Scientist: The target is a PTS mannose/fructose/sorbose transporter subunit IIB from Gemmatimonadota: MSIDLVRVDERLIHGQVVVGWGERLRPQRYVVADDELAGSAWEQELYALAAPPDAEVAFVPVSEARARLAEWRADDRVTFVLLRSVEALCALAEGGGLDGLTVNLGGLHAGEGRREHLPYLHLSPRDEAALDALAAAGVGLEARDLPTSRGVPWREPTPDAGAGAPPPPRGGDGA

The starting design is a nanobody: EVQLVESGGGLVQAGGSLRLSCVASGIISDDDLRAWYRQPPGNERDWVATIIGSSTIYADSVKGRFTVSRDNAKNTLYLQMNSLEPEDTATYYCWDFDEDIWGQGTLVTVSS

Predicted structure:
């Protein structure tokens, strides 16, 4: 499969991605799907300097990345697709373009309204609800900061919920 | 006081269409995460679809047939149901993430 990494990481192109994942997977193309960054030439140049000089780096709006997923999956080039947030992941996933892939939850920093899921992965309750919906829709989700780290699946399936179903909303638990 | 009210349910023949509405009253919220669930007779509540901001995510059983939309001016969430099948028979519920509340449901019956 020519998209070898789809990763949510607030830092986008940085050492864990370039050295950790990049040395193992040897990507020829880095795609950063981010609406704000797509319009910011100076920030794009800063991120591009962090990537290997022989790799292609593209900065696109999330909607463009979504439209081009099938193209990137079909070509011969090893491709990383990087997203800054769970919200961007939801926009990218719309339309089913991530079916059959496992998305890497690689780094979301501590912040107000977020709780620690793993030392490198802090999520708001809204983020958790979004990830639950994505998992129920068939998107594979695994937390892993580095390829040498143990992958942690997003929530184990429960016997009572069945495969692919989200948990009941919180207000529905008081029966 | 905050409430969700579903409407638009009823009896429809297989292959037909129906549009459900979920009106939120008393909510002063920037909430952009809401969902539709359904409970078939004698079964547990199943997830149907979620809207997060402008993004929509669907259960496999309804993809291509159901569409969620939102009218923020009316504080209303819609579920457009096309190509209905008898297996779609259920009480349909709207859920709001921020308030963590459910509506009372609206019954959809699809006859063969």
């Amino acid at each position: 499969m020519s998209i070898d990494l789809v990763r949510v990481d607030e830092r986008l192109i940085h050492g864990q991605v370039v050295v950790g994942w990049g040395e193992r997977l040897r990507p020829q193309r880095y795609v950063v799907a981010d609406d704000e960054l797509a319009g910011s030439a100076w920030e794009q140049e800063l991120y591009a300097l962090a990537a290997p000089p022989d790799a292609e780096v593209a900065f696109v709006p999330v909607s463009e990345a979504r439209a081009r997923l099938a193209e990137w999956r079909a070509d011969d080039r090893v491709t990383f697709v990087l997203l800054r947030s769970v919200e961007a992941l939801c926009a990218l996933a719309e339309g089913g373009g991530l079916d059959g892939l496992t998305v890497n939850l690689g780094g979301l920093h501590a912040g107000e309204g977020r709780r620690e899921h793993l030392p490198y992965l802090h999520l708001s309750p809204r983020d958790e609800a979004a990830l639950d919906a994505l998992a129920a829709a068939g998107v594979g989700l695994e937390a892993r900061d580095l390829p040498t780290s143990r992958g942690v699946p997003w929530r184990e399936p429960t016997p009572d919920a069945g495969a692919g179903a989200p948990p009941p909303p919180r207000g529905g638990d008081g029966a | 006081e905050v409430q969700l009210v579903e409407s638009g349910g009823g009896l429809v023949q297989a292959g037909g269409s129906l549009r459900l509405s979920c009106v939120a009253s008393g909510i002063i919220s920037d909430d952009d995460l809401r969902a539709w669930y359904r409970q078939p007779p004698g079964n547990e509540r199943d997830w149907v679809a979620t809207i997060i901001g402008s993004s929509t995510i669907y259960a496999d059983s309804v993809k291509g047939r159901f569409t969620v939309s939102r009218d923020n001016a009316k504080n209303t969430l819609y579920l457009q149901m096309n190509s209905l099948e008898p297996e779609d028979t259920a009480t349909y519920y709207c859920w709001d993430f921020d308030e963590d509340i459910w509506g009372q449901g609206t019954l959809v019956t699809v006859s063969s």

How does it sit?

Colleague: Every structure and binding change here is computed, not observed. Numbering is sequential along each chain, not an antibody scheme.

The nanobody lies mostly against helices. In CDR2, Thr50, Ile52, Ser55 and Ile57 cover the target's Cys90, Ala130, Ala133 and Leu134, while Thr56 hydrogen-bonds to target Glu94. In CDR1, Asp32 forms a salt bridge with target Arg126, and Leu33 meets target Ala129. Phe97 of CDR3 rests on that same helix, as does framework Trp47. The binder's Trp95, Asp100 and Trp102 touch the target's proline-rich tail.

Scientist: Would S55T disrupt binding?

Colleague: Yes, predicted binding weakens. The binder's Ser55 touches target Cys90, and threonine's extra methyl group comes with contacts to target Ala91 and Glu94 too. The broader contact doesn't explain the loss.

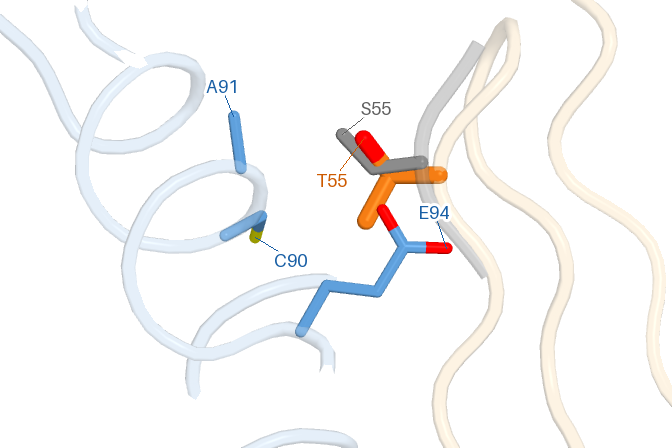
S55T, with the old side chain gray, the new one orange, and target Cys90, Ala91 and Glu94 blue. Each close-up shows one of several predicted models, with close polar atoms joined by dashes; the text goes by what most predictions agree on, which may be fewer bonds.

Scientist: Is D100N likely to reinforce the interaction?

Colleague: No, it is predicted to undermine it. Asp100 in CDR3 lies against target Arg170, whereas asparagine only grazes that residue and target Pro167. Losing a negative charge beside arginine may outweigh a new contact between binder Trp102 and target Pro166.

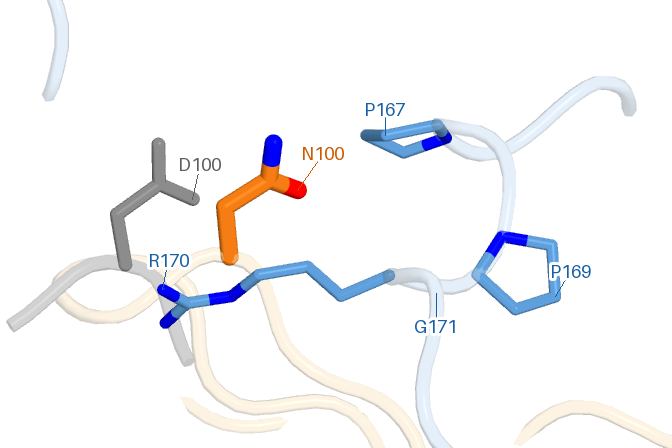
D100N beside target Pro167, Pro169, Arg170 and Gly171.

Scientist: Is the S55D variant tighter or looser than the incumbent, our best design so far?

Colleague: Much looser, by prediction. Where serine rests on target Cys90, the aspartate variant has no reliable placement. Repulsion from the target's nearby Glu87 and Glu94 is a plausible cause.

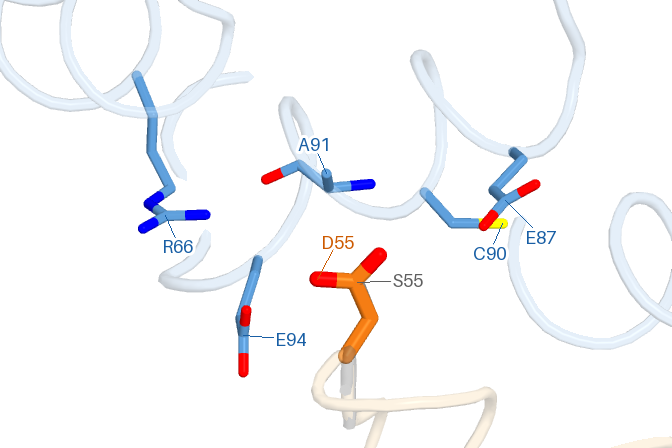
S55D laid onto the earlier pose, near target Glu87, Cys90, Ala91 and Glu94.

Scientist: Would S55W disrupt binding?

Colleague: Yes, severely in the model, and again no trustworthy arrangement emerges. I infer that serine's place against target Cys90 has too little room for an indole ring.

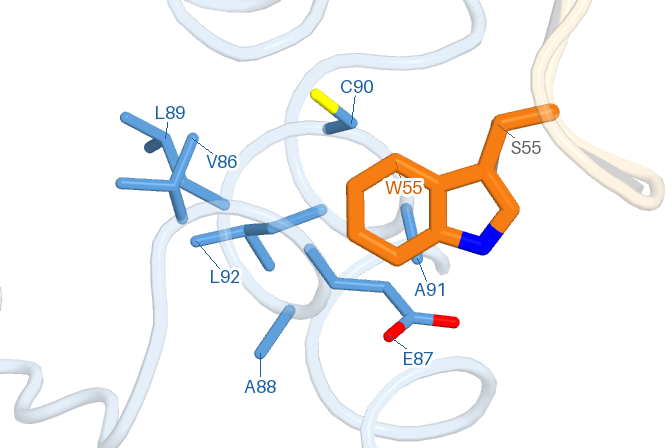
S55W laid onto the earlier pose, alongside target Val86 through Leu92.

Scientist: Is L33I likely to strengthen the interaction?

Colleague: No, it is expected to weaken it. This CDR1 side chain moves from target Ala129 to Arg126, the pose shifts, and binder Trp102 leaves target Pro169. Isoleucine branches closer to the backbone, which may spoil the fit against alanine.

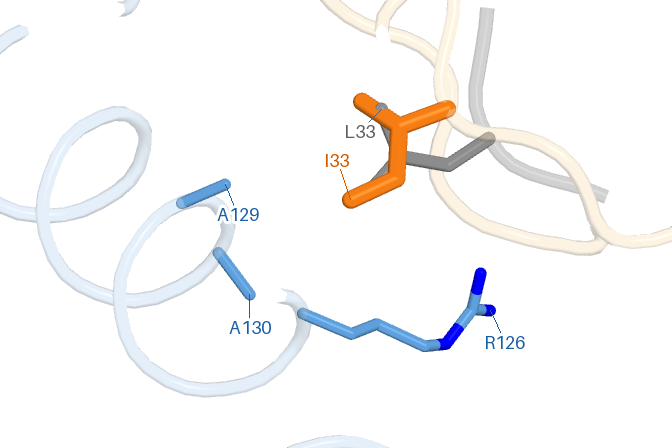
L33I with target Arg126, Ala129 and Ala130.

Scientist: Does T50V make a tighter or a looser binder?

Colleague: A far looser one, as computed. The binder's Thr50 sits on target Ala133, but the valine variant can't be placed with confidence. The two side chains are nearly the same shape, so the hydroxyl may matter, although it shows no hydrogen bond to the target.

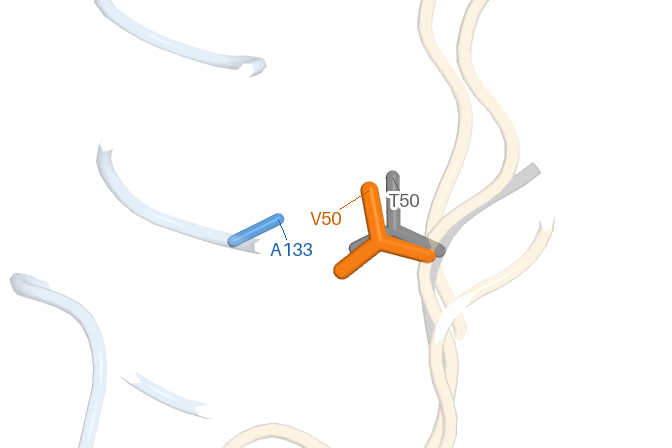
T50V laid onto the earlier pose, next to target Ala133.

Scientist: Would F97W disturb binding?

Colleague: Yes, predicted binding falls sharply. The binder's Phe97 spans target Pro125, Arg126 and Ala129, while tryptophan leaves the binding mode uncertain. The larger ring may not fit against this helix.

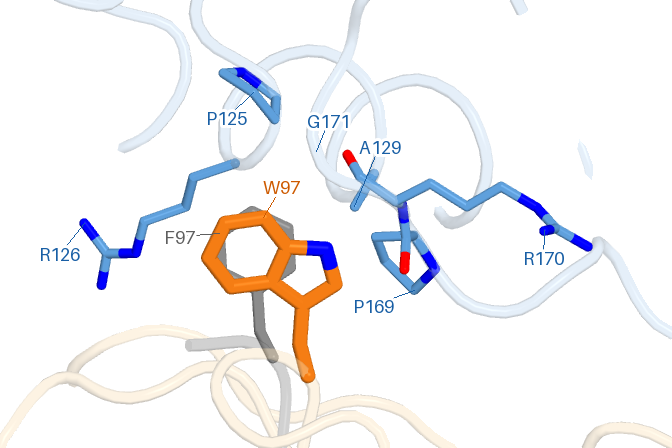
F97W with target Pro125, Arg126, Ala129 and Pro169 through Gly171.

Scientist: Is the interaction likely to be reinforced by T50L?

Colleague: No, the model has it undermined. Leucine keeps target Ala133 and adds Ala130, but binder Ile52 loses that same Ala130, binder Phe97 loses target Ala129, and binder Thr56 drops a hydrogen bond to target Glu94. The extra bulk seems to displace its neighbors, and, as with valine, the hydroxyl is gone.

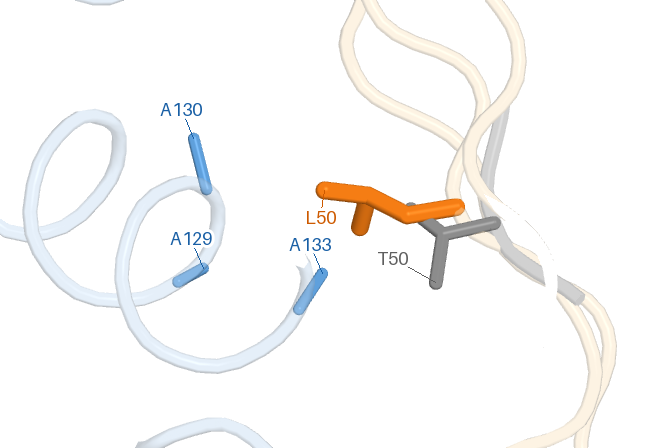
T50L with target Ala129, Ala130 and Ala133.

Scientist: Relative to the incumbent, is I57Q tighter or looser?

Colleague: Predicted to be much looser, with no dependable pose. The binder's Ile57 covers target Cys90, Ala133 and Leu134, a nonpolar patch that probably offers glutamine's amide little in return for shedding water.

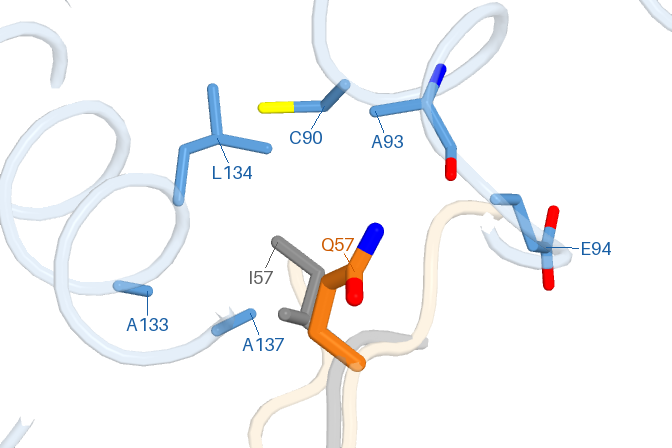
I57Q laid onto the earlier pose, near target Cys90, Ala133 and Leu134.

Scientist: Would F97L disrupt binding?

Colleague: No, it greatly enhances predicted binding, and this variant replaces the starting design as the incumbent. Leucine gives up target Pro125 but keeps Arg126 and Ala129. The pose shifts: binder Leu33 gains target Ala130, while binder Ile52 trades that alanine for target Glu87 and Arg126. A smaller nonpolar side chain may let the nanobody settle better onto the helices, which would fit the tryptophan result.

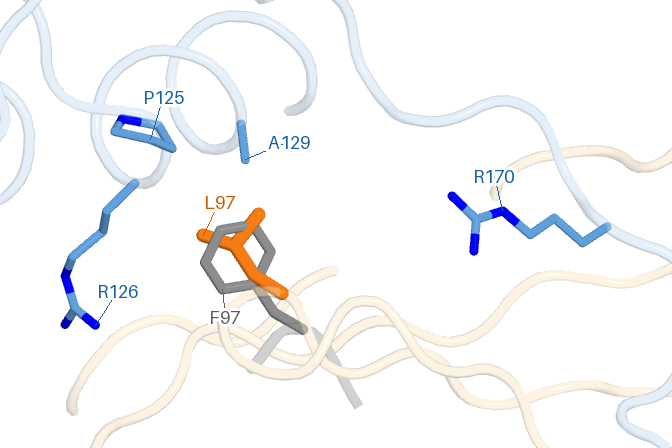
F97L with target Pro125, Arg126, Ala129 and Arg170.

Scientist: With Leu97 carried forward, is D31K likely to reinforce the interaction?

Colleague: No, it is expected to undermine it badly. Either residue at this CDR1 position makes a backbone hydrogen bond to target Arg126, but lysine brings a positive charge near that arginine, so repulsion is plausible. Binder Ile52 also slips from target Arg126 back to Ala130, which binder Leu33 loses.

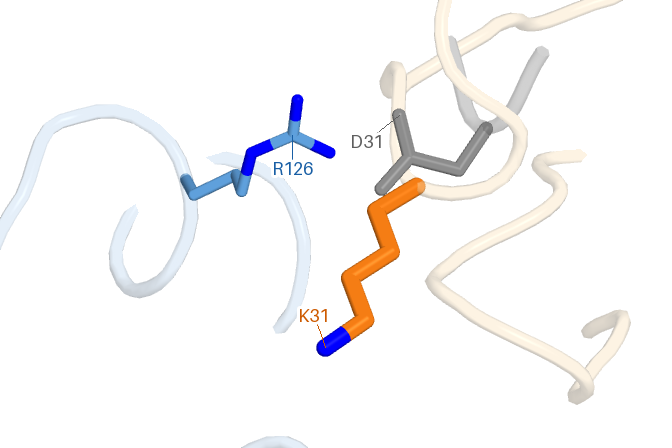
D31K beside target Arg126.

Scientist: Is the I57L variant tighter or looser than the incumbent?

Colleague: Tighter in the prediction, so the swap joins F97L in a new incumbent. Leucine touches the same target residues, Cys90, Ala133 and Leu134, though the pose shifts. Unchanged partners don't explain the gain, but its different branching may suit the patch better.

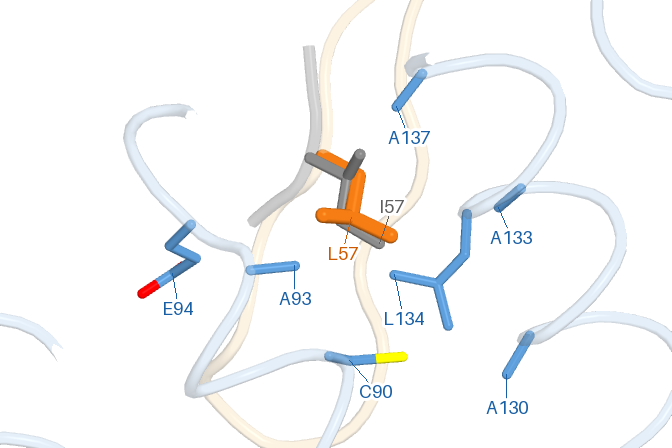
I57L among target Cys90, Ala133, Leu134 and their neighbors.

Scientist: Would S55T disrupt binding on this background?

Colleague: No, modelled binding looks undisturbed, and the incumbent stays. The binder's Ser55 now both touches target Cys90 and hydrogen-bonds to the backbone of target Ala91. Threonine keeps the first contact and exchanges the bond for packing against target Ala91 and Glu94, while binder Trp102 gains target Arg170. These changes may cancel. The same swap hurts the starting design, so context counts.

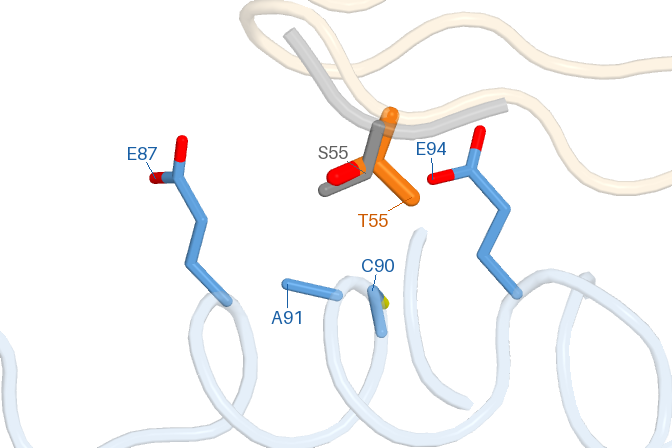
S55T with target Glu87, Cys90, Ala91 and Glu94.

Scientist: Is L33I likely to strengthen the interaction here?

Colleague: No, it is again predicted to weaken it. Leucine covers target Ala129 and Ala130, whereas isoleucine meets only Arg126, and binder Leu57 loses target Cys90. Isoleucine misses the alanines on both backgrounds, suggesting that shape matters as well as hydrophobicity.

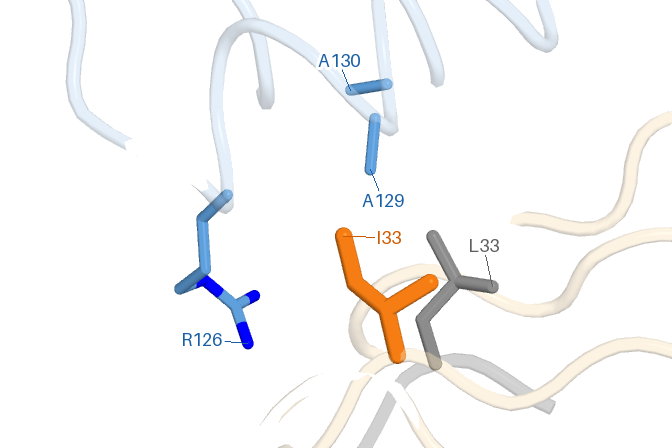
L33I beside target Arg126, Ala129 and Ala130.

Scientist: And does D100N make this incumbent tighter or looser?

Colleague: Looser, as computed, so aspartate stays. Neither residue holds a steady contact with the target here, so the contacts offer no explanation. Longer-range attraction to target Arg170 is only a possibility.

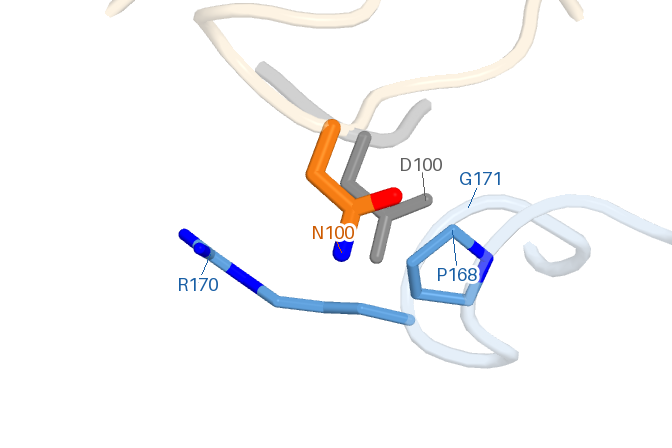
D100N with target Pro168, Arg170 and Gly171.

Scientist: Which design comes out best overall?

Colleague: F97L+I57L, with a confidently modelled interface and far better predicted binding than the start: EVQLVESGGGLVQAGGSLRLSCVASGIISDDDLRAWYRQPPGNERDWVATIIGSSTLYADSVKGRFTVSRDNAKNTLYLQMNSLEPEDTATYYCWDLDEDIWGQGTLVTVSS

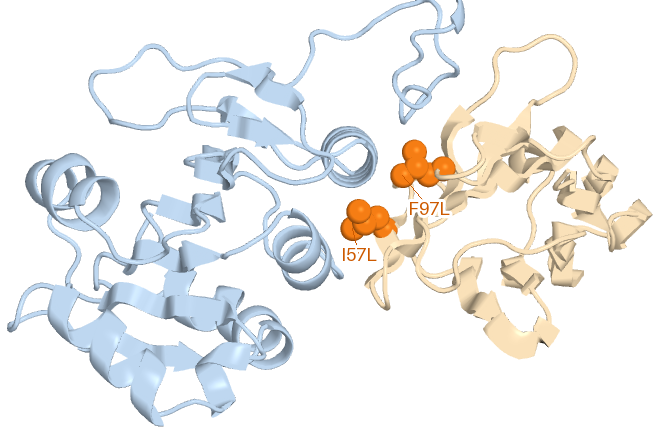
The whole final complex, with the target pale blue, the binder pale orange and the F97L+I57L side chains as orange spheres.

Scientist: So what does this target want from a binder?

Colleague: The predictions favor well-fitted nonpolar side chains against its alanine-rich helical face. That means binder Leu97 on target Arg126 and Ala129, binder Leu33 on target Ala129 and Ala130, and binder Leu57 on target Cys90, Ala133 and Leu134. The binder's Ile52 bridges the two helices, and framework Trp47 and Tyr37 extend the contact.

They also favor small hydroxyl-bearing residues in CDR2: Thr50 over target Ala133, Ser55 bonded to the backbone of target Ala91, and Thr56 bonded to target Glu94. The binder's Asp31 and Asp100 are worth keeping.

On the binder, they argue against aromatic bulk at 97, tryptophan or aspartate at 55, glutamine at 57, lysine at 31, and valine or leucine at 50. Even conservative swaps such as L33I and D100N cost predicted affinity.